Fitting a minibinder to an antibiotic biosynthesis monooxygenase

How does a binder cover a surface that is partly oily and partly polar? This site on an antibiotic biosynthesis monooxygenase from Alphaproteobacteria mixes leucines, prolines and alanines with acidic side chains and exposed backbone. Shielding nonpolar atoms from water is favorable, but burying a polar group carries a cost unless it finds a new partner. The minibinder here has 84 residues and meets the site with two helices.

Target sequence: MCRQWRGWTDPQSAEEYERIVRTEVIPEIEALSLPGFRHIDLMRRDRGDEVEFQTLMWFDSLDAIIAFTGDDYAVSHVPPAAQAVLKRYDARAVHYEVIDRRGQGR

Starting binder: MTDQERLEAMKEEFRELHREYYAINRRFSRILARFRATPEGSPEWERLARKLARIAKHLTALFRFIVLLGKQILLLKMYIEANQ

Folding the sequences together gives this model.
């Protein structure tokens, strides 16, 4: 399963947000060693007047997601340090079941 | 108390803690907005800065506890399933 979430910064805040997520938020989550959490992708897209950030969190099951976020698992979790730098963000994350995965290693 | 009853009690506590976390997180967001609109260095600015710092510490500690409880819930579920 994939949990997708987005946040946006002003261009001048993008590096600080990236630093907070890479050096504080993600390491703290990883240190908890949640069963069924596989990895997280942190991505950015520069849009001119703002920078869009996306996280894709990969889990083995819905139970693993619920252990992270609670029974109302779509409610987004935004730490205080990230809130201080974000312009806006998704109030709810979007969840996808992986129904097919194809490798390109020919 | 059976393992299943303990699991349900832990799930209920987990839901309550999440509700508390998200309510406090929304309060942090509202206070942050007032802080950004307040003149830097004013008495009100300093008061809000201290309040934000206290709330941030609380949220950080609470989130860490919630996630650890979530891990315990998963482990207990796996244990119950393994002993069926």
């Amino acid at each position: 399963m994939c949990r997708q979430w987005r946040g946006w910064t002003d261009p001048q805040s993008a590096e600080e947000y990236e630093r907070i997520v890479r050096t504080e938020v993600i390491p703290e989550i990883e240190a908890l060693s949640l069963p069924g959490f596989r990895h997280i992708d942190l991505m950015r897209r520069d849009r001119g007047d703002e920078v869009e950030f996306q996280t894709l969190m990969w889990f083995d099951s819905l139970d693993a997601i619920i252990a992270f976020t609670g029974d109302d698992y779509a409610v987004s979790h935004v730490p205080p340090a990230a809130q201080a730098v974000l312009k806006r963000y998704d109030a709810r994350a979007v969840h996808y079941e992986v129904i097919d995965r194809r490798g390109q290693g020919r | 108390m059976t393992d299943q009853e303990r699991l349900e009690a832990m799930k209920e506590e987990f839901r309550e803690l999440h509700r508390e976390y998200y309510a406090i997180n929304r309060r942090f967001s509202r206070i942050l907005a007032r802080f950004r609109a307040t003149p830097e260095g004013s008495p009100e600015w300093e008061r809000l800065a201290r309040k934000l710092a206290r709330i941030a510490k609380h949220l950080t500690a609470l989130f860490r506890f919630i996630v650890l409880l979530g891990k315990q819930i998963l482990l207990l579920k796996m244990y119950i399933e393994a002993n069926q």

All structures and binding outcomes below come from a structure prediction model, and none has been measured in an assay. Each variant makes one swap in the working design, the best binder up to that point.

Problem. Should Y21I, in the binder's first helix, be a priority when choosing which binders to make?

Solution. Yes, predicted binding rises greatly, and this variant becomes the working design. Binder Tyr21 lies against target His77 and hydrogen-bonds to it, whereas isoleucine only grazes it. Elsewhere, binder His18 reaches target His77, binder Ser29 bonds to target Gln83, and binder Phe63 trades target Phe68 for Pro80, although binder Tyr22 loses its bond to the target's Thr69 backbone. Removing the bulky ring may let the helices settle into a better overall fit.

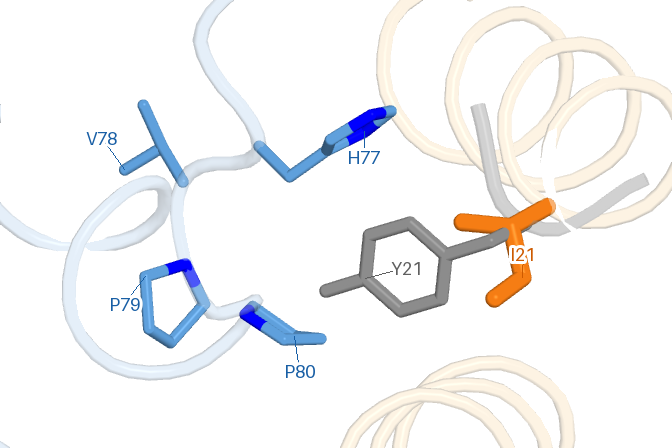
The Y21I swap beside target His77, Val78, Pro79 and Pro80, with the old side chain gray, the new one orange and target residues blue. Dashes in these pictures mark polar contacts in a single prediction; some don't hold up in repeat predictions, and the text doesn't count them.

Problem. Is K77H, in the second helix, likely to make the binder stickier toward the target?

Solution. No, it is predicted to be far less sticky, so lysine stays. Binder Lys77 forms a salt bridge with target Asp63. With histidine, the model cannot place the binder reliably. Histidine is shorter and mostly uncharged at neutral pH, so loss of the charge pairing is a plausible cause.

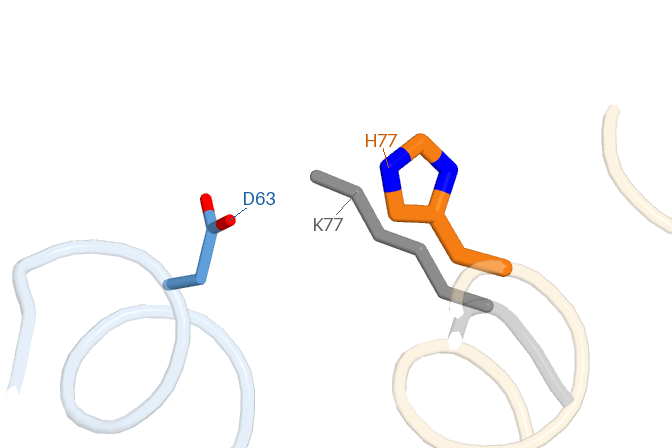
The K77H swap with target Asp63.

Problem. Does H18Q, in the first helix, impair predicted binding?

Solution. Yes, computed binding is weaker, and histidine is kept. Binder His18 hydrogen-bonds to the backbone of target Thr69 and rests against target Thr69, Gly70 and His77. Glutamine preserves the bond but loses the packing, which suggests that the flat ring contributes through shape as well as polarity.

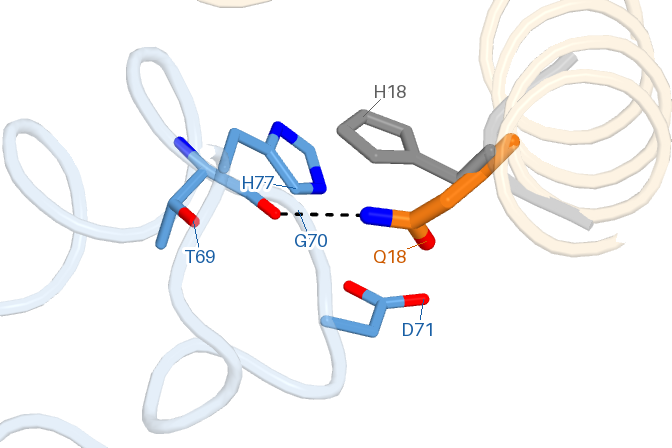
The H18Q swap with target Thr69, Gly70, Asp71 and His77.

Problem. Does M78F, late in the second helix, deserve priority?

Solution. No, modelled binding falls sharply, and the swap is dropped. Binder Met78 sits against target Pro35, which phenylalanine hardly reaches. Binder Leu74 also loses target Leu34, and binder Phe63 loses target Pro80. A rigid ring may be unable to follow the surface as flexible methionine does.

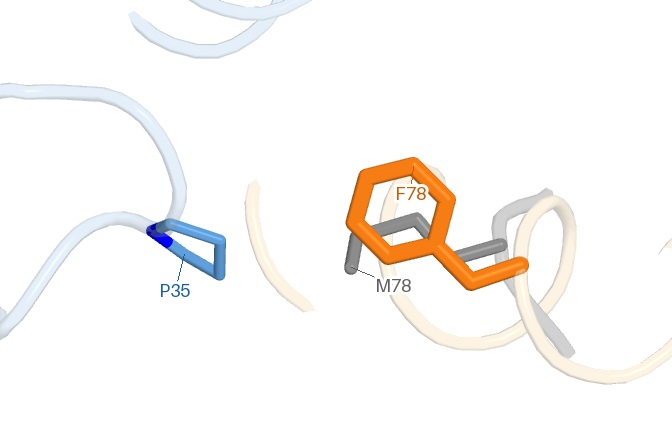
The M78F swap with target Pro35.

Problem. Would K71N, in the second helix, be expected to give a stickier binder?

Solution. No, the prediction is much weaker binding, and the working design stands. Binder Lys71 hydrogen-bonds to the backbone of target Leu32 while lying along target Leu32, Leu34 and Pro35. The asparagine variant yields no trustworthy arrangement to inspect. Its amide can donate hydrogen bonds, but probably lacks the reach and the hydrocarbon stem needed here.

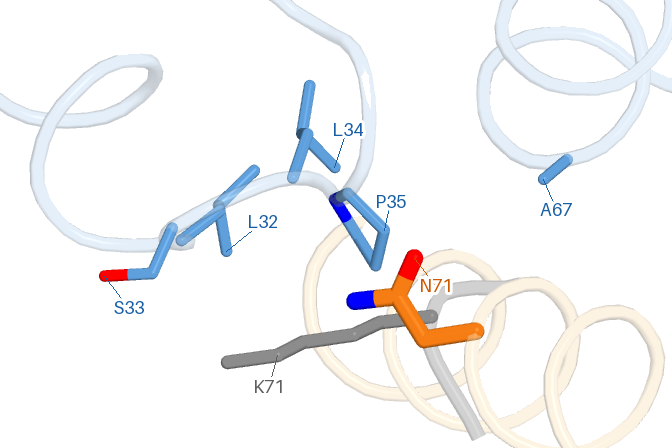
The K71N swap with target Leu32, Ser33, Leu34, Pro35 and Ala67.

Problem. Does K71A, at the same position, weaken the modelled interaction?

Solution. Yes, predicted binding is severely impaired, so lysine remains. Alanine still touches target Pro35 but gives up the backbone bond and the contacts with target Leu32 and Leu34. Farther away, binder Phe63 shifts from target His77 and Pro80 to Phe68. A methyl group seems too small to hold this part of the helix in position.

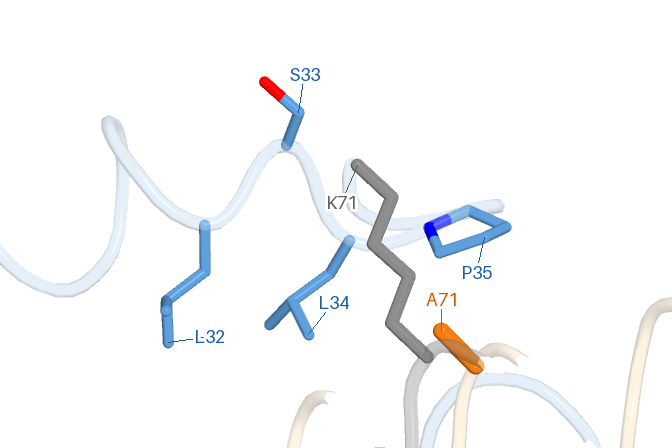
The K71A swap with target Leu32, Ser33, Leu34 and Pro35.

Problem. Should F14H, in the first helix, move up the list of binders to make?

Solution. No, computed binding drops steeply, and phenylalanine is retained. Binder Phe14 covers target Ala67 and Gly70, which histidine only brushes. Binder His18 gains hydrogen bonds, but binder Lys71, Leu74 and Met78 each lose a packing contact. These small target residues probably suit a broad nonpolar ring better than a smaller, polar one.

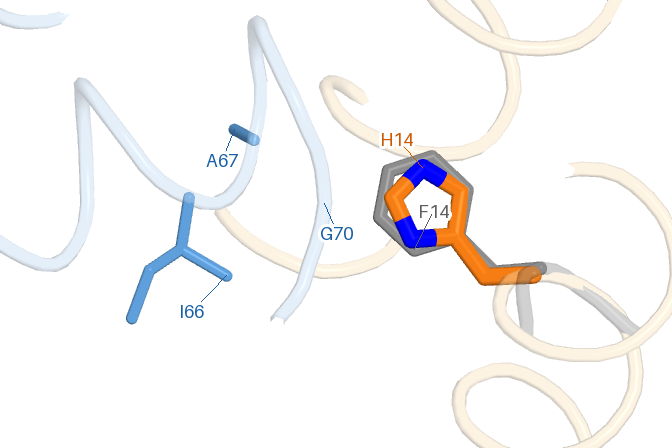
The F14H swap with target Ile66, Ala67 and Gly70.

Problem. Is K71L, in the second helix, likely to tighten the binder's hold?

Solution. No, the predicted hold is far weaker, and the swap is set aside. The model finds no dependable placement, so the new contacts are unknown. Leucine offers hydrocarbon, but its side chain cannot reproduce lysine's hydrogen bond to the backbone of target Leu32, which may explain the loss.

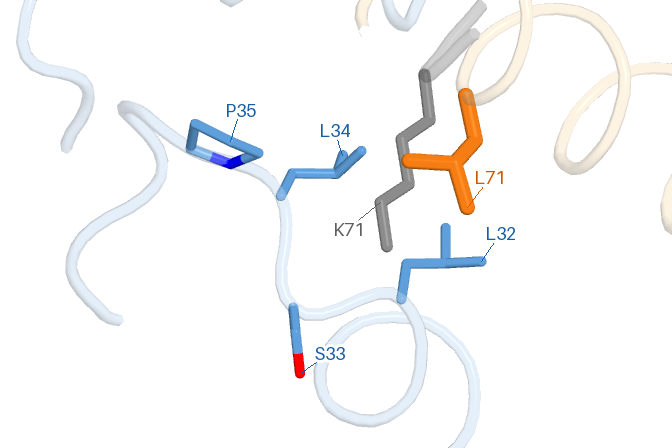
The K71L swap with target Leu32, Ser33, Leu34 and Pro35.

Problem. Does K71V, at that same position, impair computed binding?

Solution. Yes, the predicted loss is large, and binder Lys71 stays. Valine keeps contact with target Leu34 and Pro35 but neither packs against target Leu32 nor bonds to its backbone. Taken with asparagine, alanine and leucine, this suggests that the position needs both a long nonpolar stem and a hydrogen-bond donor at its tip.

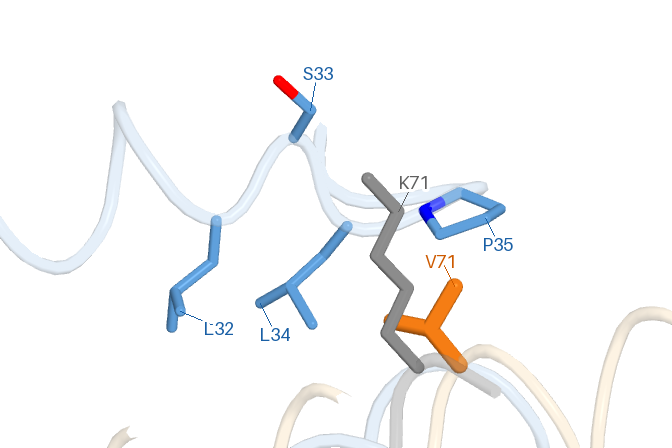
The K71V swap with target Leu32, Ser33, Leu34 and Pro35.

Problem. Is F63W, in the second helix, worth prioritizing?

Solution. Yes, modelled binding rises, and tryptophan enters the working design. Binder Phe63 contacts target His77 and Pro80, while Trp63 keeps only His77. Binder Leu32 gains target Ala84, and binder His18 loses target His77. The larger ring may cover the histidine more effectively, though the contacts alone do not explain the gain.

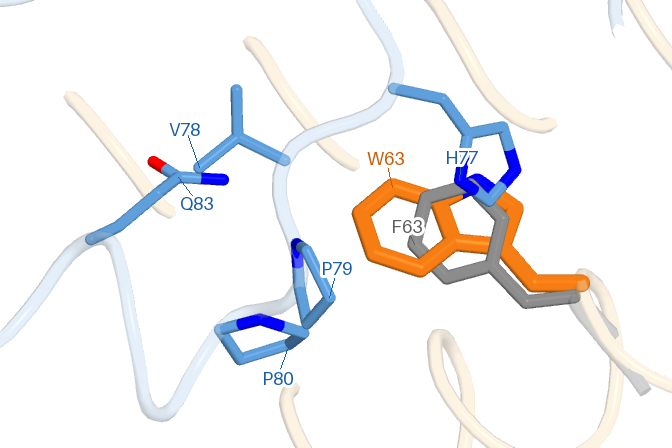
The F63W swap with target His77, Val78, Pro79, Pro80 and Gln83.

Problem. Is R36T, late in the first helix, likely to make the binder stickier?

Solution. No, predicted binding is about the same, so arginine stays. In the working design, binder Arg36 hydrogen-bonds to the backbone of target Gln83, Ala84 and Leu86. Threonine makes no lasting contact with the target. The arginine's bonds may only just repay the cost of immobilizing a long side chain and displacing its water.

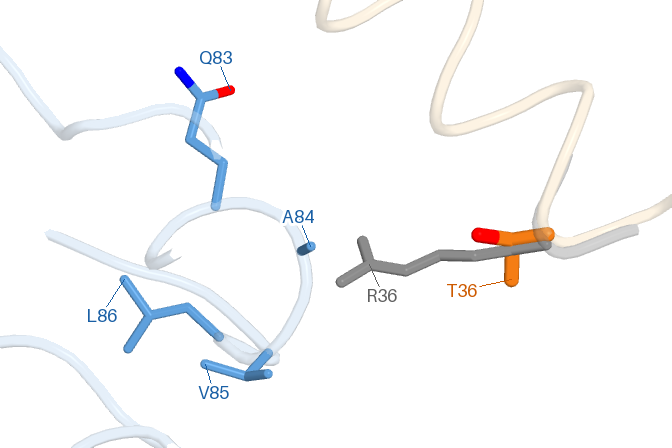
The R36T swap with target Gln83, Ala84, Val85 and Leu86.

Problem. Does M78Y, in the second helix, harm predicted binding?

Solution. No, computed binding is left essentially intact, though the swap is not adopted. Tyrosine replaces methionine's packing against target Pro35 with glancing contacts to target Pro35 and Ser61, while binder Leu75 gains contact with that proline. This compensation, absent with phenylalanine, may explain why the two rings fare differently. The hydroxyl could also matter, as could the Trp63 now in the binder.

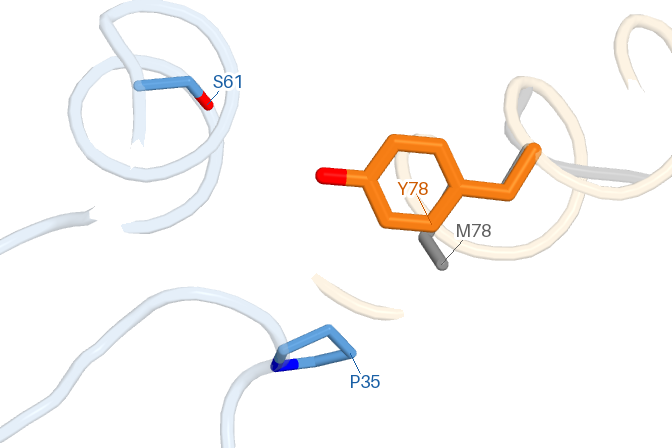
The M78Y swap with target Pro35 and Ser61.

Problem. Should V67Q, in the second helix, be given priority?

Solution. Yes, predicted binding improves, and glutamine is carried forward. Binder Val67 leans on target Leu32, and Gln67 does the same without a new hydrogen bond to the target, so the contacts leave the gain unexplained. Perhaps a longer side chain with a polar tip can cover the leucine while remaining comfortable in water.

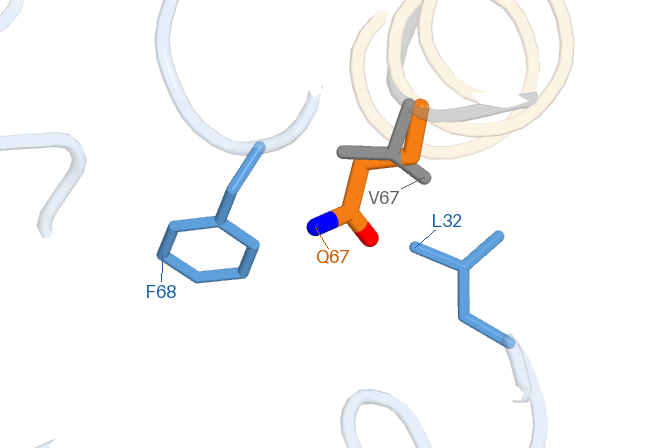
The V67Q swap with target Leu32 and Phe68.

Problem. Would L32F, in the binder's first helix, be expected to add stickiness?

Solution. No, modelled binding is about unchanged, and leucine is kept. The binder's Leu32 contacts target Gln83 and Ala84, whereas phenylalanine contacts only Ala84. Binder Arg36 also loses its bonds to the target backbone, a further hint that they contribute little.

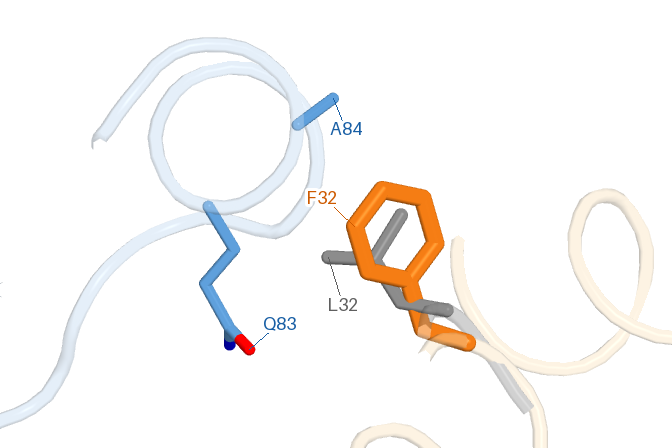
The binder's L32F swap with target Gln83 and Ala84.

Problem. Does R64K, in the second helix, impair modelled binding?

Solution. No, predicted binding holds about level, and the working design is unchanged. Binder Arg64 forms a salt bridge with target Glu28, which lysine scarcely touches. The bridge therefore seems dispensable, although this swap keeps the positive charge and cannot show whether charge itself matters.

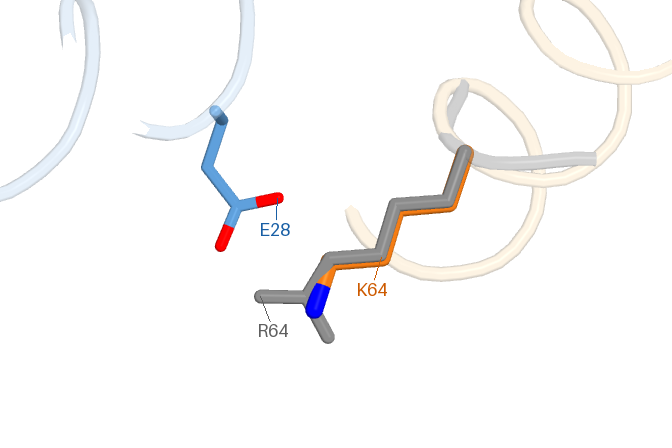
The R64K swap with target Glu28.

Problem. Is there reason to prioritize R36K, in the first helix?

Solution. Not particularly, since computed binding is much the same, and arginine remains. Lysine only skims target Gln83, Ala84 and Leu86, where arginine bonds to the backbone. As with threonine, those bonds appear to bring little net benefit.

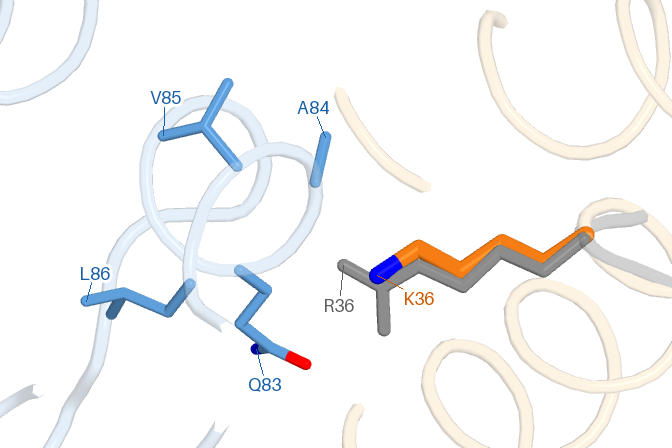
The R36K swap with target Gln83, Ala84, Val85 and Leu86.

Problem. Is R36E, which reverses the charge at that position, likely to make the binder stickier?

Solution. No, predicted stickiness is about unchanged, and the swap is not kept. Glutamate loses arginine's backbone bonds and makes only faint contact with target Ala84. Since neutral, positive and negative replacements fare alike, this position probably carries little of the interface.

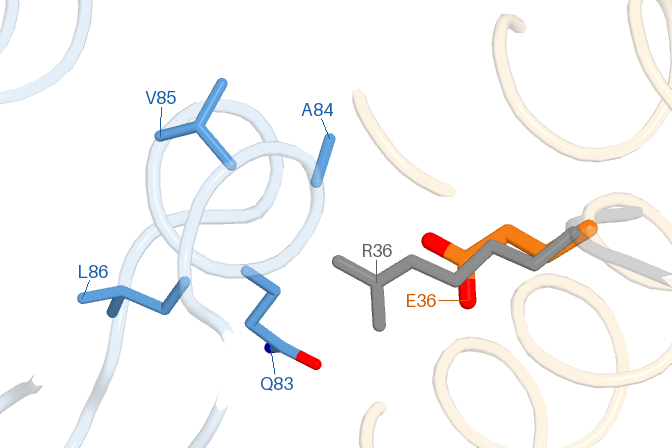
The R36E swap with target Gln83, Ala84, Val85 and Leu86.

The best design overall combines Y21I, F63W and V67Q. It is predicted to bind far better than the starting binder, and its interface is modelled with confidence.

Final binder: MTDQERLEAMKEEFRELHREIYAINRRFSRILARFRATPEGSPEWERLARKLARIAKHLTALWRFIQLLGKQILLLKMYIEANQ

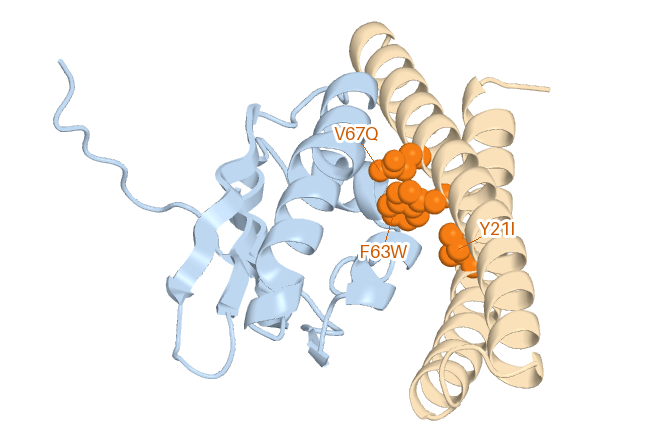
The whole final complex, with the target pale blue, the binder pale orange and the side chains that differ from the start as orange spheres.

What does this target want from a binder? On the second helix, the predictions favor Lys71, lying along target Leu32, Leu34 and Pro35 and bonding to the backbone, and Lys77, paired with target Asp63. They also favor the broad ring of Trp63 against target His77, and glutamine over valine at binder position 67. On the first helix, they favor nonpolar Phe14 over target Ala67 and Gly70, the ring of His18 against target Thr69 and Gly70, and compact isoleucine over tyrosine at binder position 21.

The predictions argue against short or purely nonpolar side chains at binder position 71, histidine at 14 or 77, glutamine at 18, and phenylalanine at 78, where methionine or tyrosine serves. They leave latitude at binder position 36 and accept phenylalanine at 32 and lysine at 64, so a hydrogen bond or salt bridge in a model is worth testing with a swap before it is treated as essential.